# Designing a minibinder for a Shewanella DUF1904 protein

Our target is a DUF1904 domain-containing protein from Shewanella.

Target sequence: MPHIRVSGIPEAAVATLSIDLLKALADICQAKPESFILDWINSNSYRDGDQIKDIAQVEVLWFPKDPETHHRAQTVIREALLKVYPGLKHVIVMFRELEPSTYYKDGQHY

Starting minibinder: SEEEEDEEYLREKYEELREKFLRAMRRKIPDPEALEAAFEEFFREFREQYLRAQREERRRRRAGASQ

Computed backbone of the complex, before any changes:
Amino acid sequence: MPHIRVSGIPEAAVATLSIDLLKALADICQAKPESFILDWINSNSYRDGDQIKDIAQVEVLWFPKDPETHHRAQTVIREALLKVYPGLKHVIVMFRELEPSTYYKDGQHY
Amino acid sequence: SEEEEDEEYLREKYEELREKFLRAMRRKIPDPEALEAAFEEFFREFREQYLRAQREERRRRRAGASQ
Repeated sequence: MPHIRVSGIPEAAVATLSIDLLKALADICQAKPESFILDWINSNSYRDGDQIKDIAQVEVLWFPKDPETHHRAQTVIREALLKVYPGLKHVIVMFRELEPSTYYKDGQHY
Repeated sequence: SEEEEDEEYLREKYEELREKFLRAMRRKIPDPEALEAAFEEFFREFREQYLRAQREERRRRRAGASQ
């Protein structure tokens, strides 16, 4: 079950993003959109005393994928973010690999 | 013109984003008047973001064309 965590943009933008993003990612993964969870992360980012307001950070936690799937997913994520928040200077997408034997859903691991 | 292109894009995005925003936010903001007001504020920020991004992109393209 993929987990997508977005910070650096307003909650309303993430909520709006959710209408189409998960379907697009599910198509890439040949999965159902209902297998995805999208979280808005309320955070404040800083650099040298100044608050950063033009960088979106996306963390994607999922089971192992090949490099082509990573590239396609980050392209879809980046394009979707810019459609709801076009003033971003940077869009950062990070992929974190989940180990099936340590991921539990309803008391069972994969 | 660049101005006309931007306004045409923004007009189309207004309707698209409105539909999606209202679908996503109606349960968090159940009052219809408050929901519409929240969308208008969201779109005002979107418009500012878009126009700023367009000015930067056009400036970058002109600088790159000089090289």

All the structures here are computed, and so is every verdict on whether a change strengthens, weakens or preserves binding.

## Helix 2 and the target's 84–87 stretch

Trial 1 makes two replacements in the binder, Glu19→Pro in helix 1 and Phe42→Tyr in helix 2, and predicted binding goes up. Position 19 makes no steady contact with the target before or after, so let's look at 42. Phenylalanine lies against the target's Ala12 and Ala13. Tyrosine keeps Ala13, gives up Ala12, and hydrogen-bonds to the backbone of the target's Val84. Nearby, the binder's Glu45 settles against the target's Tyr85, while Gln49 loses hold of Gly87.

A ring tipped with a hydroxyl plausibly suits a spot where small nonpolar side chains adjoin an available backbone group. But the replacements arrive together, so we cannot credit either alone. Both go forward into our reference, the best design so far.

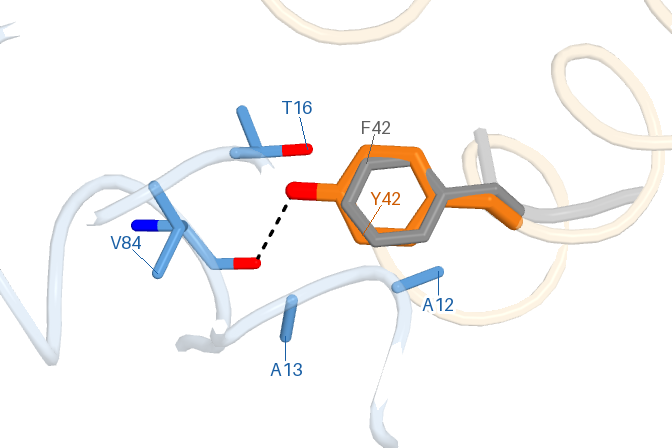
Phe42→Tyr beside the target's Ala12, Ala13, Thr16 and Val84, with the old side chain gray, the new one orange and target residues blue. In every panel, a dashed line is a polar contact in that particular model; the discussion ignores those that don't recur across predictions.

Trial 2 is Ala53→Arg, further along helix 2, and this variant is a stronger predicted binder than the reference. Alanine only grazes the target's Gly87, whereas arginine lies against Pro86. The binder's Gln49 also recovers its packing and backbone hydrogen bond with Gly87. There are apparent costs: the binder's Glu45 lets go of Tyr85, and its Glu16 comes near the target's Asp20, another negative charge. We might infer that arginine's long, flexible stem reaches a proline ring that a methyl group cannot. Arg53 joins the reference.

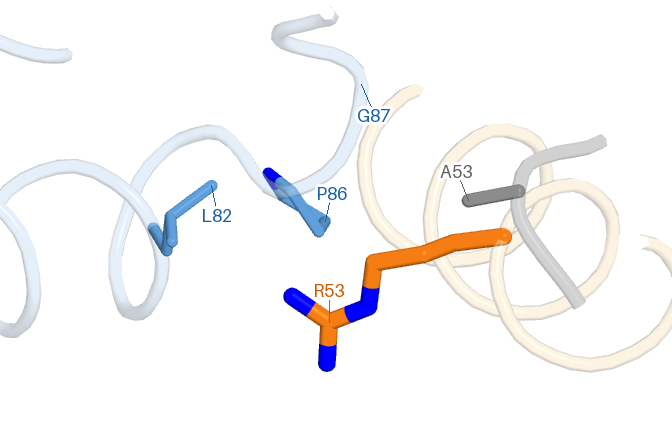
Ala53→Arg with the target's Leu82, Pro86 and Gly87.

## Helix 1 at the target's Ile19 and Asp20

In trial 3 we have the binder's Lys20→Tyr, and predicted binding trails far behind that of the reference. Lysine does two jobs here: its carbon chain rests on the target's Ile19, and its charged tip forms a salt bridge with Asp20. With tyrosine, no reliable bound arrangement emerges, so we have no new contacts to inspect. Losing the positive charge is a likely cause, though the bulky ring may also matter. We keep lysine.

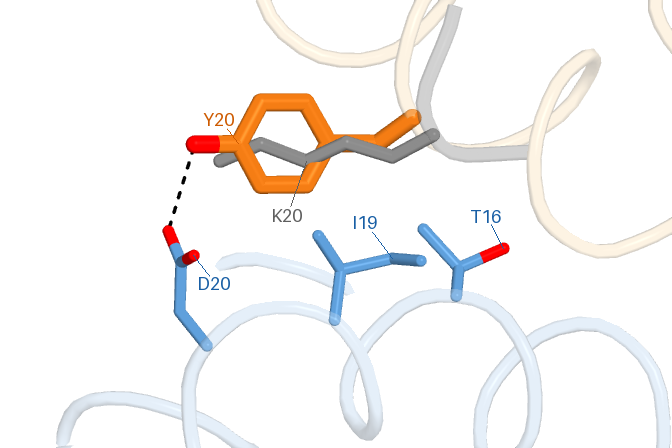
Lys20→Tyr near the target's Thr16, Ile19 and Asp20.

Trial 4 combines Lys20→Tyr with Arg23→Val, one turn along the same helix. Computed binding drops sharply. In the reference, the binder's Arg23 shares the target's Ile19 with Lys20, but this variant again cannot be placed on the target with confidence. Since Tyr20 alone does that much harm, we learn only that valine fails to rescue it. Neither replacement is kept.

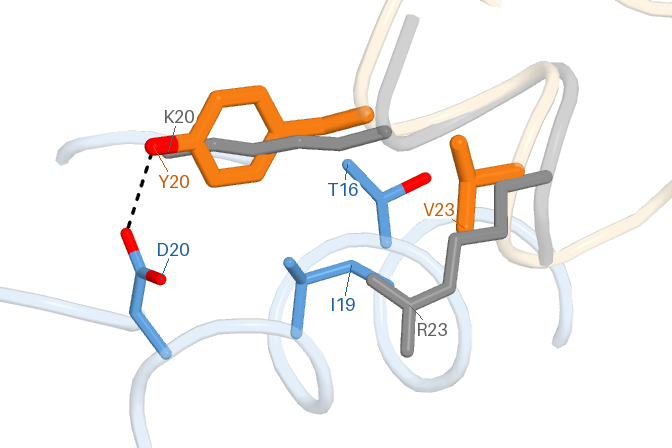
Lys20→Tyr and Arg23→Val with the target's Thr16, Ile19 and Asp20.

## The loop at the target's Pro86

Trial 5, Arg53→Tyr, gives a weaker binder than the reference in the prediction. Tyrosine sits on the target's Gly87 instead of Pro86, and the binder's Gln49 loses both its packing and its hydrogen bond there. The binder's Ala24 gains contact with the target's Ile19, and the like-charge encounter at Glu16 disappears, but these evidently do not compensate. Alanine and tyrosine both miss Pro86 and both leave Gln49 without Gly87, which suggests that the way a side chain lies along this loop matters more than its size. Arginine stays.

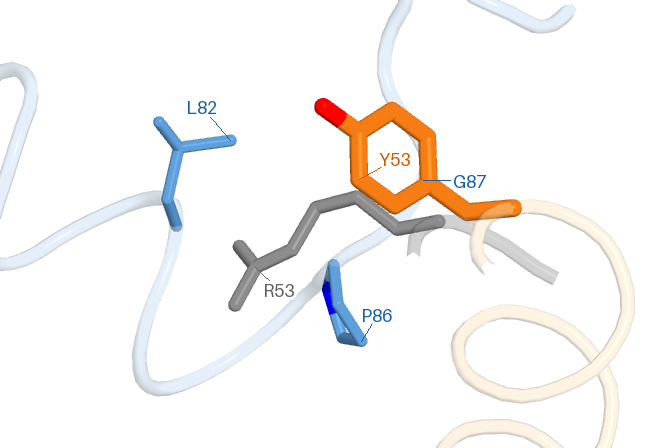
Arg53→Tyr beside the target's Leu82, Pro86 and Gly87.

## The patch around the target's Ala12

Trial 6 brings Phe21→Asn to helix 1, and modelled binding falls well short of the reference. The phenyl ring covers the target's Ala12; asparagine leaves it and hydrogen-bonds to Thr16. The neighbors rearrange, with the binder's Met25 moving from Ala12 to Ala15 and Tyr42 picking up Ala12, while Glu16 moves clear of the target's Asp20. Notice that a new hydrogen bond need not be a gain. An amide can already bond to water, so it probably earns little here compared with burying a nonpolar ring. Phe21 is retained.

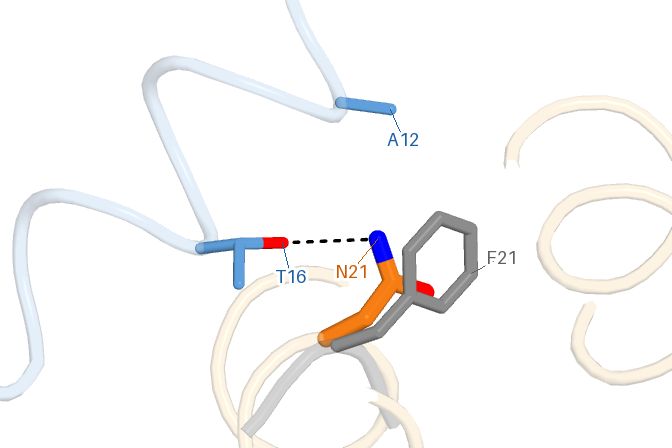
Phe21→Asn with the target's Ala12 and Thr16.

With Met25→Asn in trial 7, one turn further on, predicted binding goes down. Methionine rests on the target's Ala12. Asparagine still touches that residue and adds a hydrogen bond to its backbone, so the contacts alone don't explain the decline. Perhaps the longer, greasier methionine shields this surface better than a short amide can. We stay with methionine.

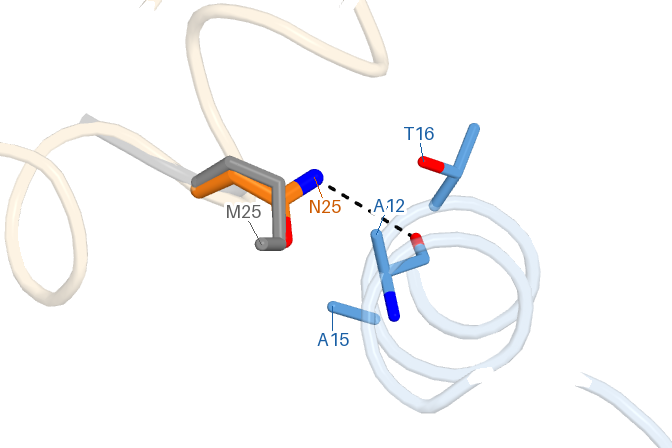
Met25→Asn near the target's Ala12, Ala15 and Thr16.

## Along the target's Tyr85, Pro86 and Gly87

Trial 8 is Gln49→Met in helix 2, and the variant is predicted to bind about as well as the reference. Glutamine lies along the target's Tyr85, Pro86 and Gly87 and hydrogen-bonds to the Gly87 backbone. Methionine, of similar length, covers the same stretch without that bond. So fit seems to count for more than polarity at this position, or else better nonpolar contact offsets the missing bond. With no clear gain, Gln49 remains.

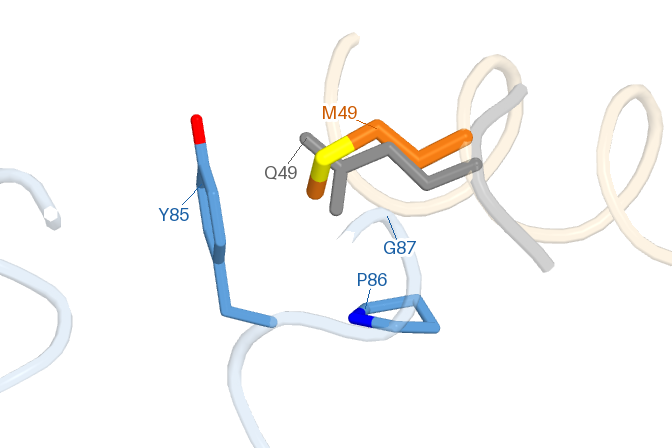
Gln49→Met alongside the target's Tyr85, Pro86 and Gly87.

## Helix 1 across the target's Glu11 to Asp20

Trial 9 pairs Arg23→Trp with Met25→Phe, and its computed binding lags far behind the reference. Where arginine rests on the target's Ile19, tryptophan only brushes it. Phenylalanine extends methionine's contact with Ala12 to include Glu11 and Ala15, while the binder's Lys28 stops packing against Glu11. Rigid rings may fit this helix face less well than flexible chains, but we cannot say which replacement is responsible. Both are dropped.

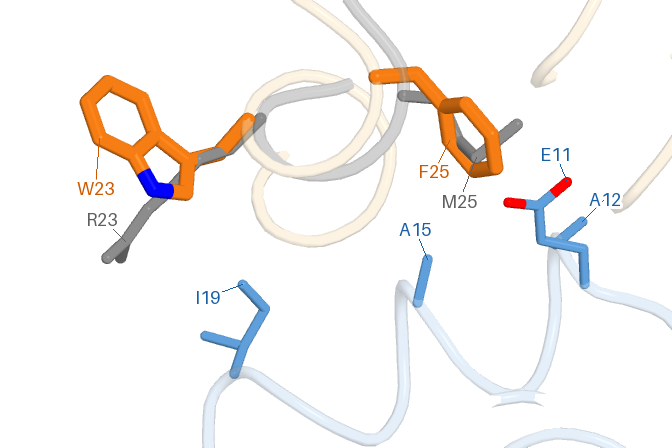
Met25→Phe and Arg23→Trp with the target's Glu11, Ala12, Ala15 and Ile19.

In trial 10, the binder's Ala24→Thr lowers predicted binding. Alanine in the reference touches the target's Ala15, and threonine touches both Ala15 and Ile19. The added contact doesn't account for a loss. Threonine branches close to the backbone, is less comfortable in a helix and carries a hydroxyl, any of which could be a drawback between closely packed nonpolar surfaces. Alanine keeps its place.

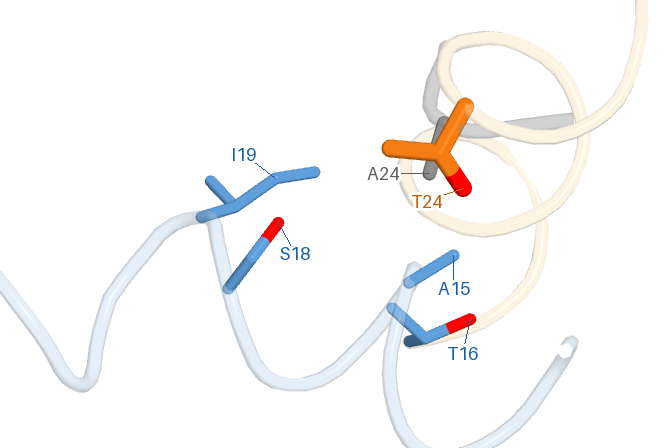
Ala24→Thr among the target's Ala15, Thr16, Ser18 and Ile19.

Trial 11, Lys20→Ile, makes a much weaker predicted binder. As with tyrosine, the complex cannot be modelled with confidence. In principle isoleucine could offer nonpolar contact to the target's Ile19, but it has no charge for Asp20. An aromatic and an aliphatic replacement now give the same result, which strengthens the inference that lysine's reach and positive tip help anchor the binder. The reference is unchanged.

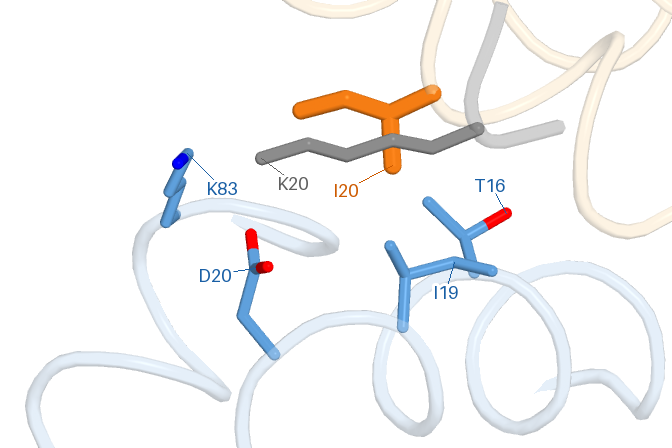
Lys20→Ile with the target's Thr16, Ile19, Asp20 and Lys83.

Trial 12 is the binder's Phe21→His, whose modelled binding sits far below that of the reference. Histidine only skims the target's Ala12 and Thr16, where phenylalanine presses on Ala12. A ring as such is apparently not enough. Histidine and asparagine are both smaller and more polar than phenylalanine, and both give up its packing, so this spot seems to need a large hydrophobic side chain. We hold on to Phe21.

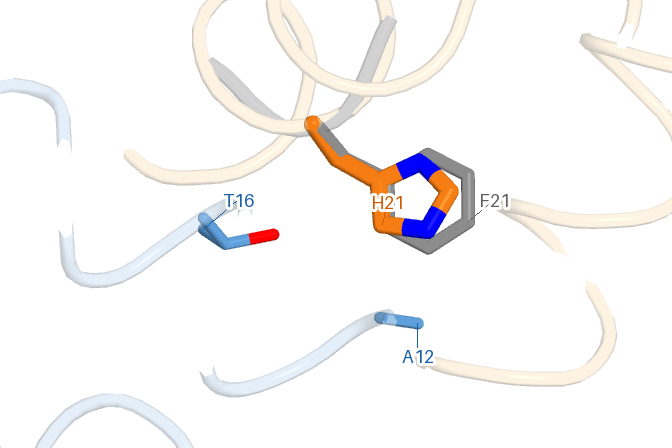
Phe21→His beside the target's Ala12 and Thr16.

## Around the target's Lys83, Val84 and Tyr85

Trial 13 makes the replacement Lys13→Met in helix 1, and predicted binding rises. The binder's lysine has no lasting contact with the target, while methionine lies against the target's Lys83. In addition, the binder's Glu16 forms a salt bridge with Lys83, and Ala24 gains contact with Ile19. A reasonable reading is that removing a positive charge lets Lys83 approach, with methionine covering its carbon chain and glutamate meeting its tip. Met13 enters the reference.

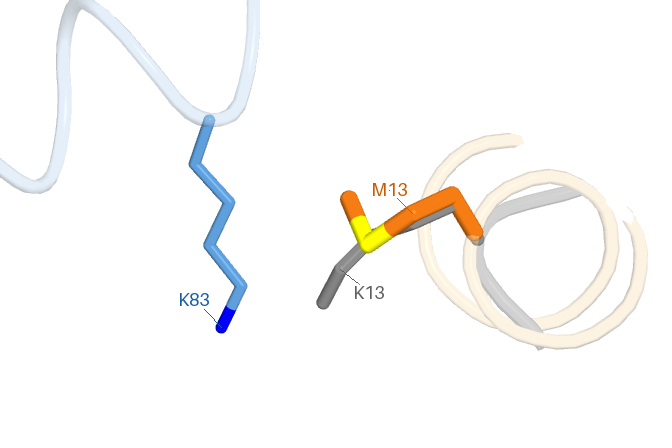
Lys13→Met with the target's Lys83.

Trial 14, Glu45→Tyr in helix 2, is computed to bind more weakly than this new reference. Glutamate has no steady partner at this stage. Tyrosine both packs against and hydrogen-bonds to the target's Tyr85, and the binder's Arg53 gains a bond to the Pro86 backbone. However, the binder's Gln49 loses its packing and hydrogen bond with Tyr85, along with its bond to Gly87. The ring appears to win its contacts by displacing a well-seated neighbor. Glu45 stays.

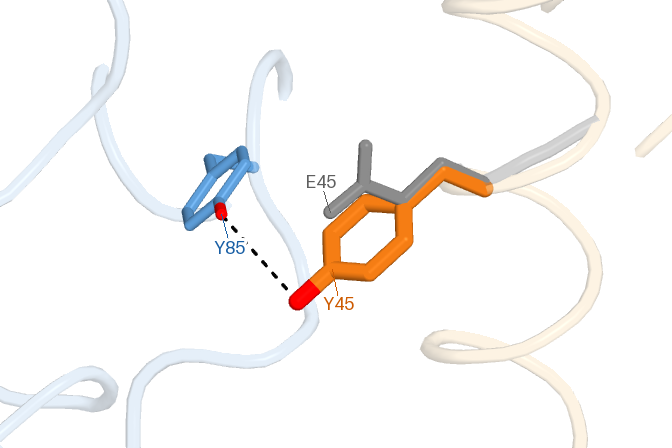
Glu45→Tyr next to the target's Tyr85.

In trial 15, with Tyr42→Val, predicted binding trails the reference by a wide margin. Tyrosine spans from the target's Ala13 to the Val84 backbone, whereas valine makes no steady contact at all. The binder's Lys28 also loses its packing on the target's Glu11. Both phenylalanine and tyrosine reach Ala13, so valine is probably just too short. That argues for the ring, though it does not isolate the value of the hydroxyl. Tyr42 is kept.

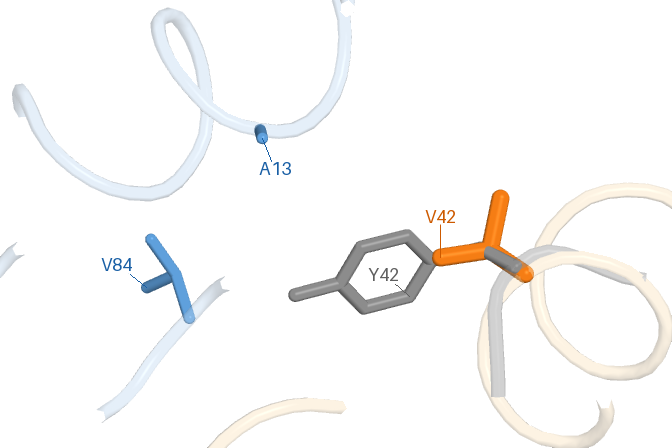
Tyr42→Val with the target's Ala13 and Val84.

Trial 16 combines Glu16→Tyr in helix 1 with Glu56→Gln in helix 2, and predicted binding stays about where it is. The binder's Glu16 has a mixed setting, attracted to the target's Lys83 but close to the like-charged Asp20. Tyrosine instead packs on Lys83 and hydrogen-bonds to Asp20. Position 56 has no steady target contact in either form. The binder's Lys20 adds packing on Asp20, and Arg53 trades its packing on Pro86 for hydrogen bonds to the backbones of Pro86 and Leu88. Gains and losses may simply cancel, and neither replacement goes forward.

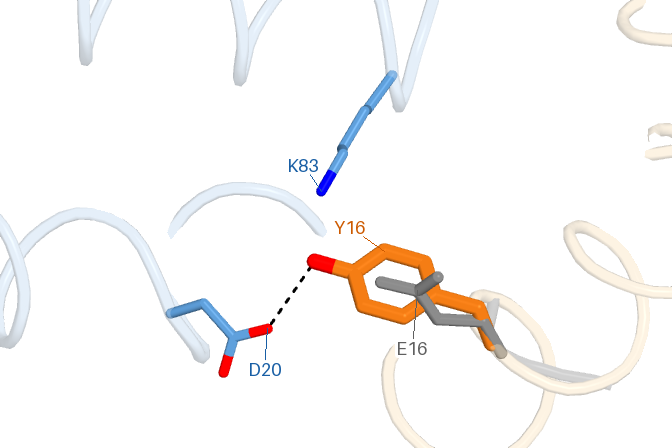
Glu16→Tyr with the target's Asp20 and Lys83.

## What this target wants

The best design overall comes from trial 13 and carries Lys13→Met, Glu19→Pro, Phe42→Tyr and Ala53→Arg. It is predicted to bind far better than the starting design, with a confidently modelled interface.

Final sequence: SEEEEDEEYLREMYEELRPKFLRAMRRKIPDPEALEAAFEEYFREFREQYLRRQREERRRRRAGASQ

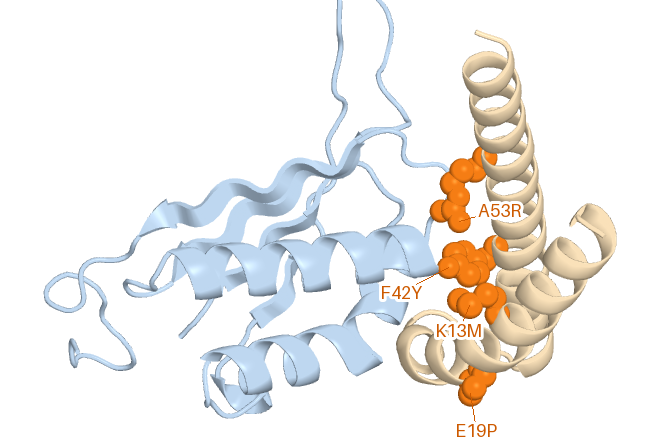
The whole final complex, with the target pale blue, the binder pale orange and side chains that differ from the start as orange spheres.

On the binder's helix 1, the predictions favor lysine at 20 for the target's Ile19 and Asp20, a large nonpolar ring at 21 and methionine at 25 over Ala12, and a small alanine at 24. The target's Lys83 is well served by methionine at 13, with Glu16 nearby. The binder's Arg23 on Ile19 and Lys28 on Glu11 complete this face, though neither is tested alone.

On helix 2, they favor an aromatic side chain at 42 that reaches the target's Ala13, glutamine or methionine at 49 along the loop, and arginine at 53 against Pro86. The binder's Phe46 and Tyr50 also rest on Pro86 and are never varied.

They argue against uncharged replacements at binder position 20, polar ones at 21, 24 and 25, a short side chain at 42, and tyrosine at 45 or 53. Above all, they discourage adding a hydrogen bond at the expense of packing that is already in place.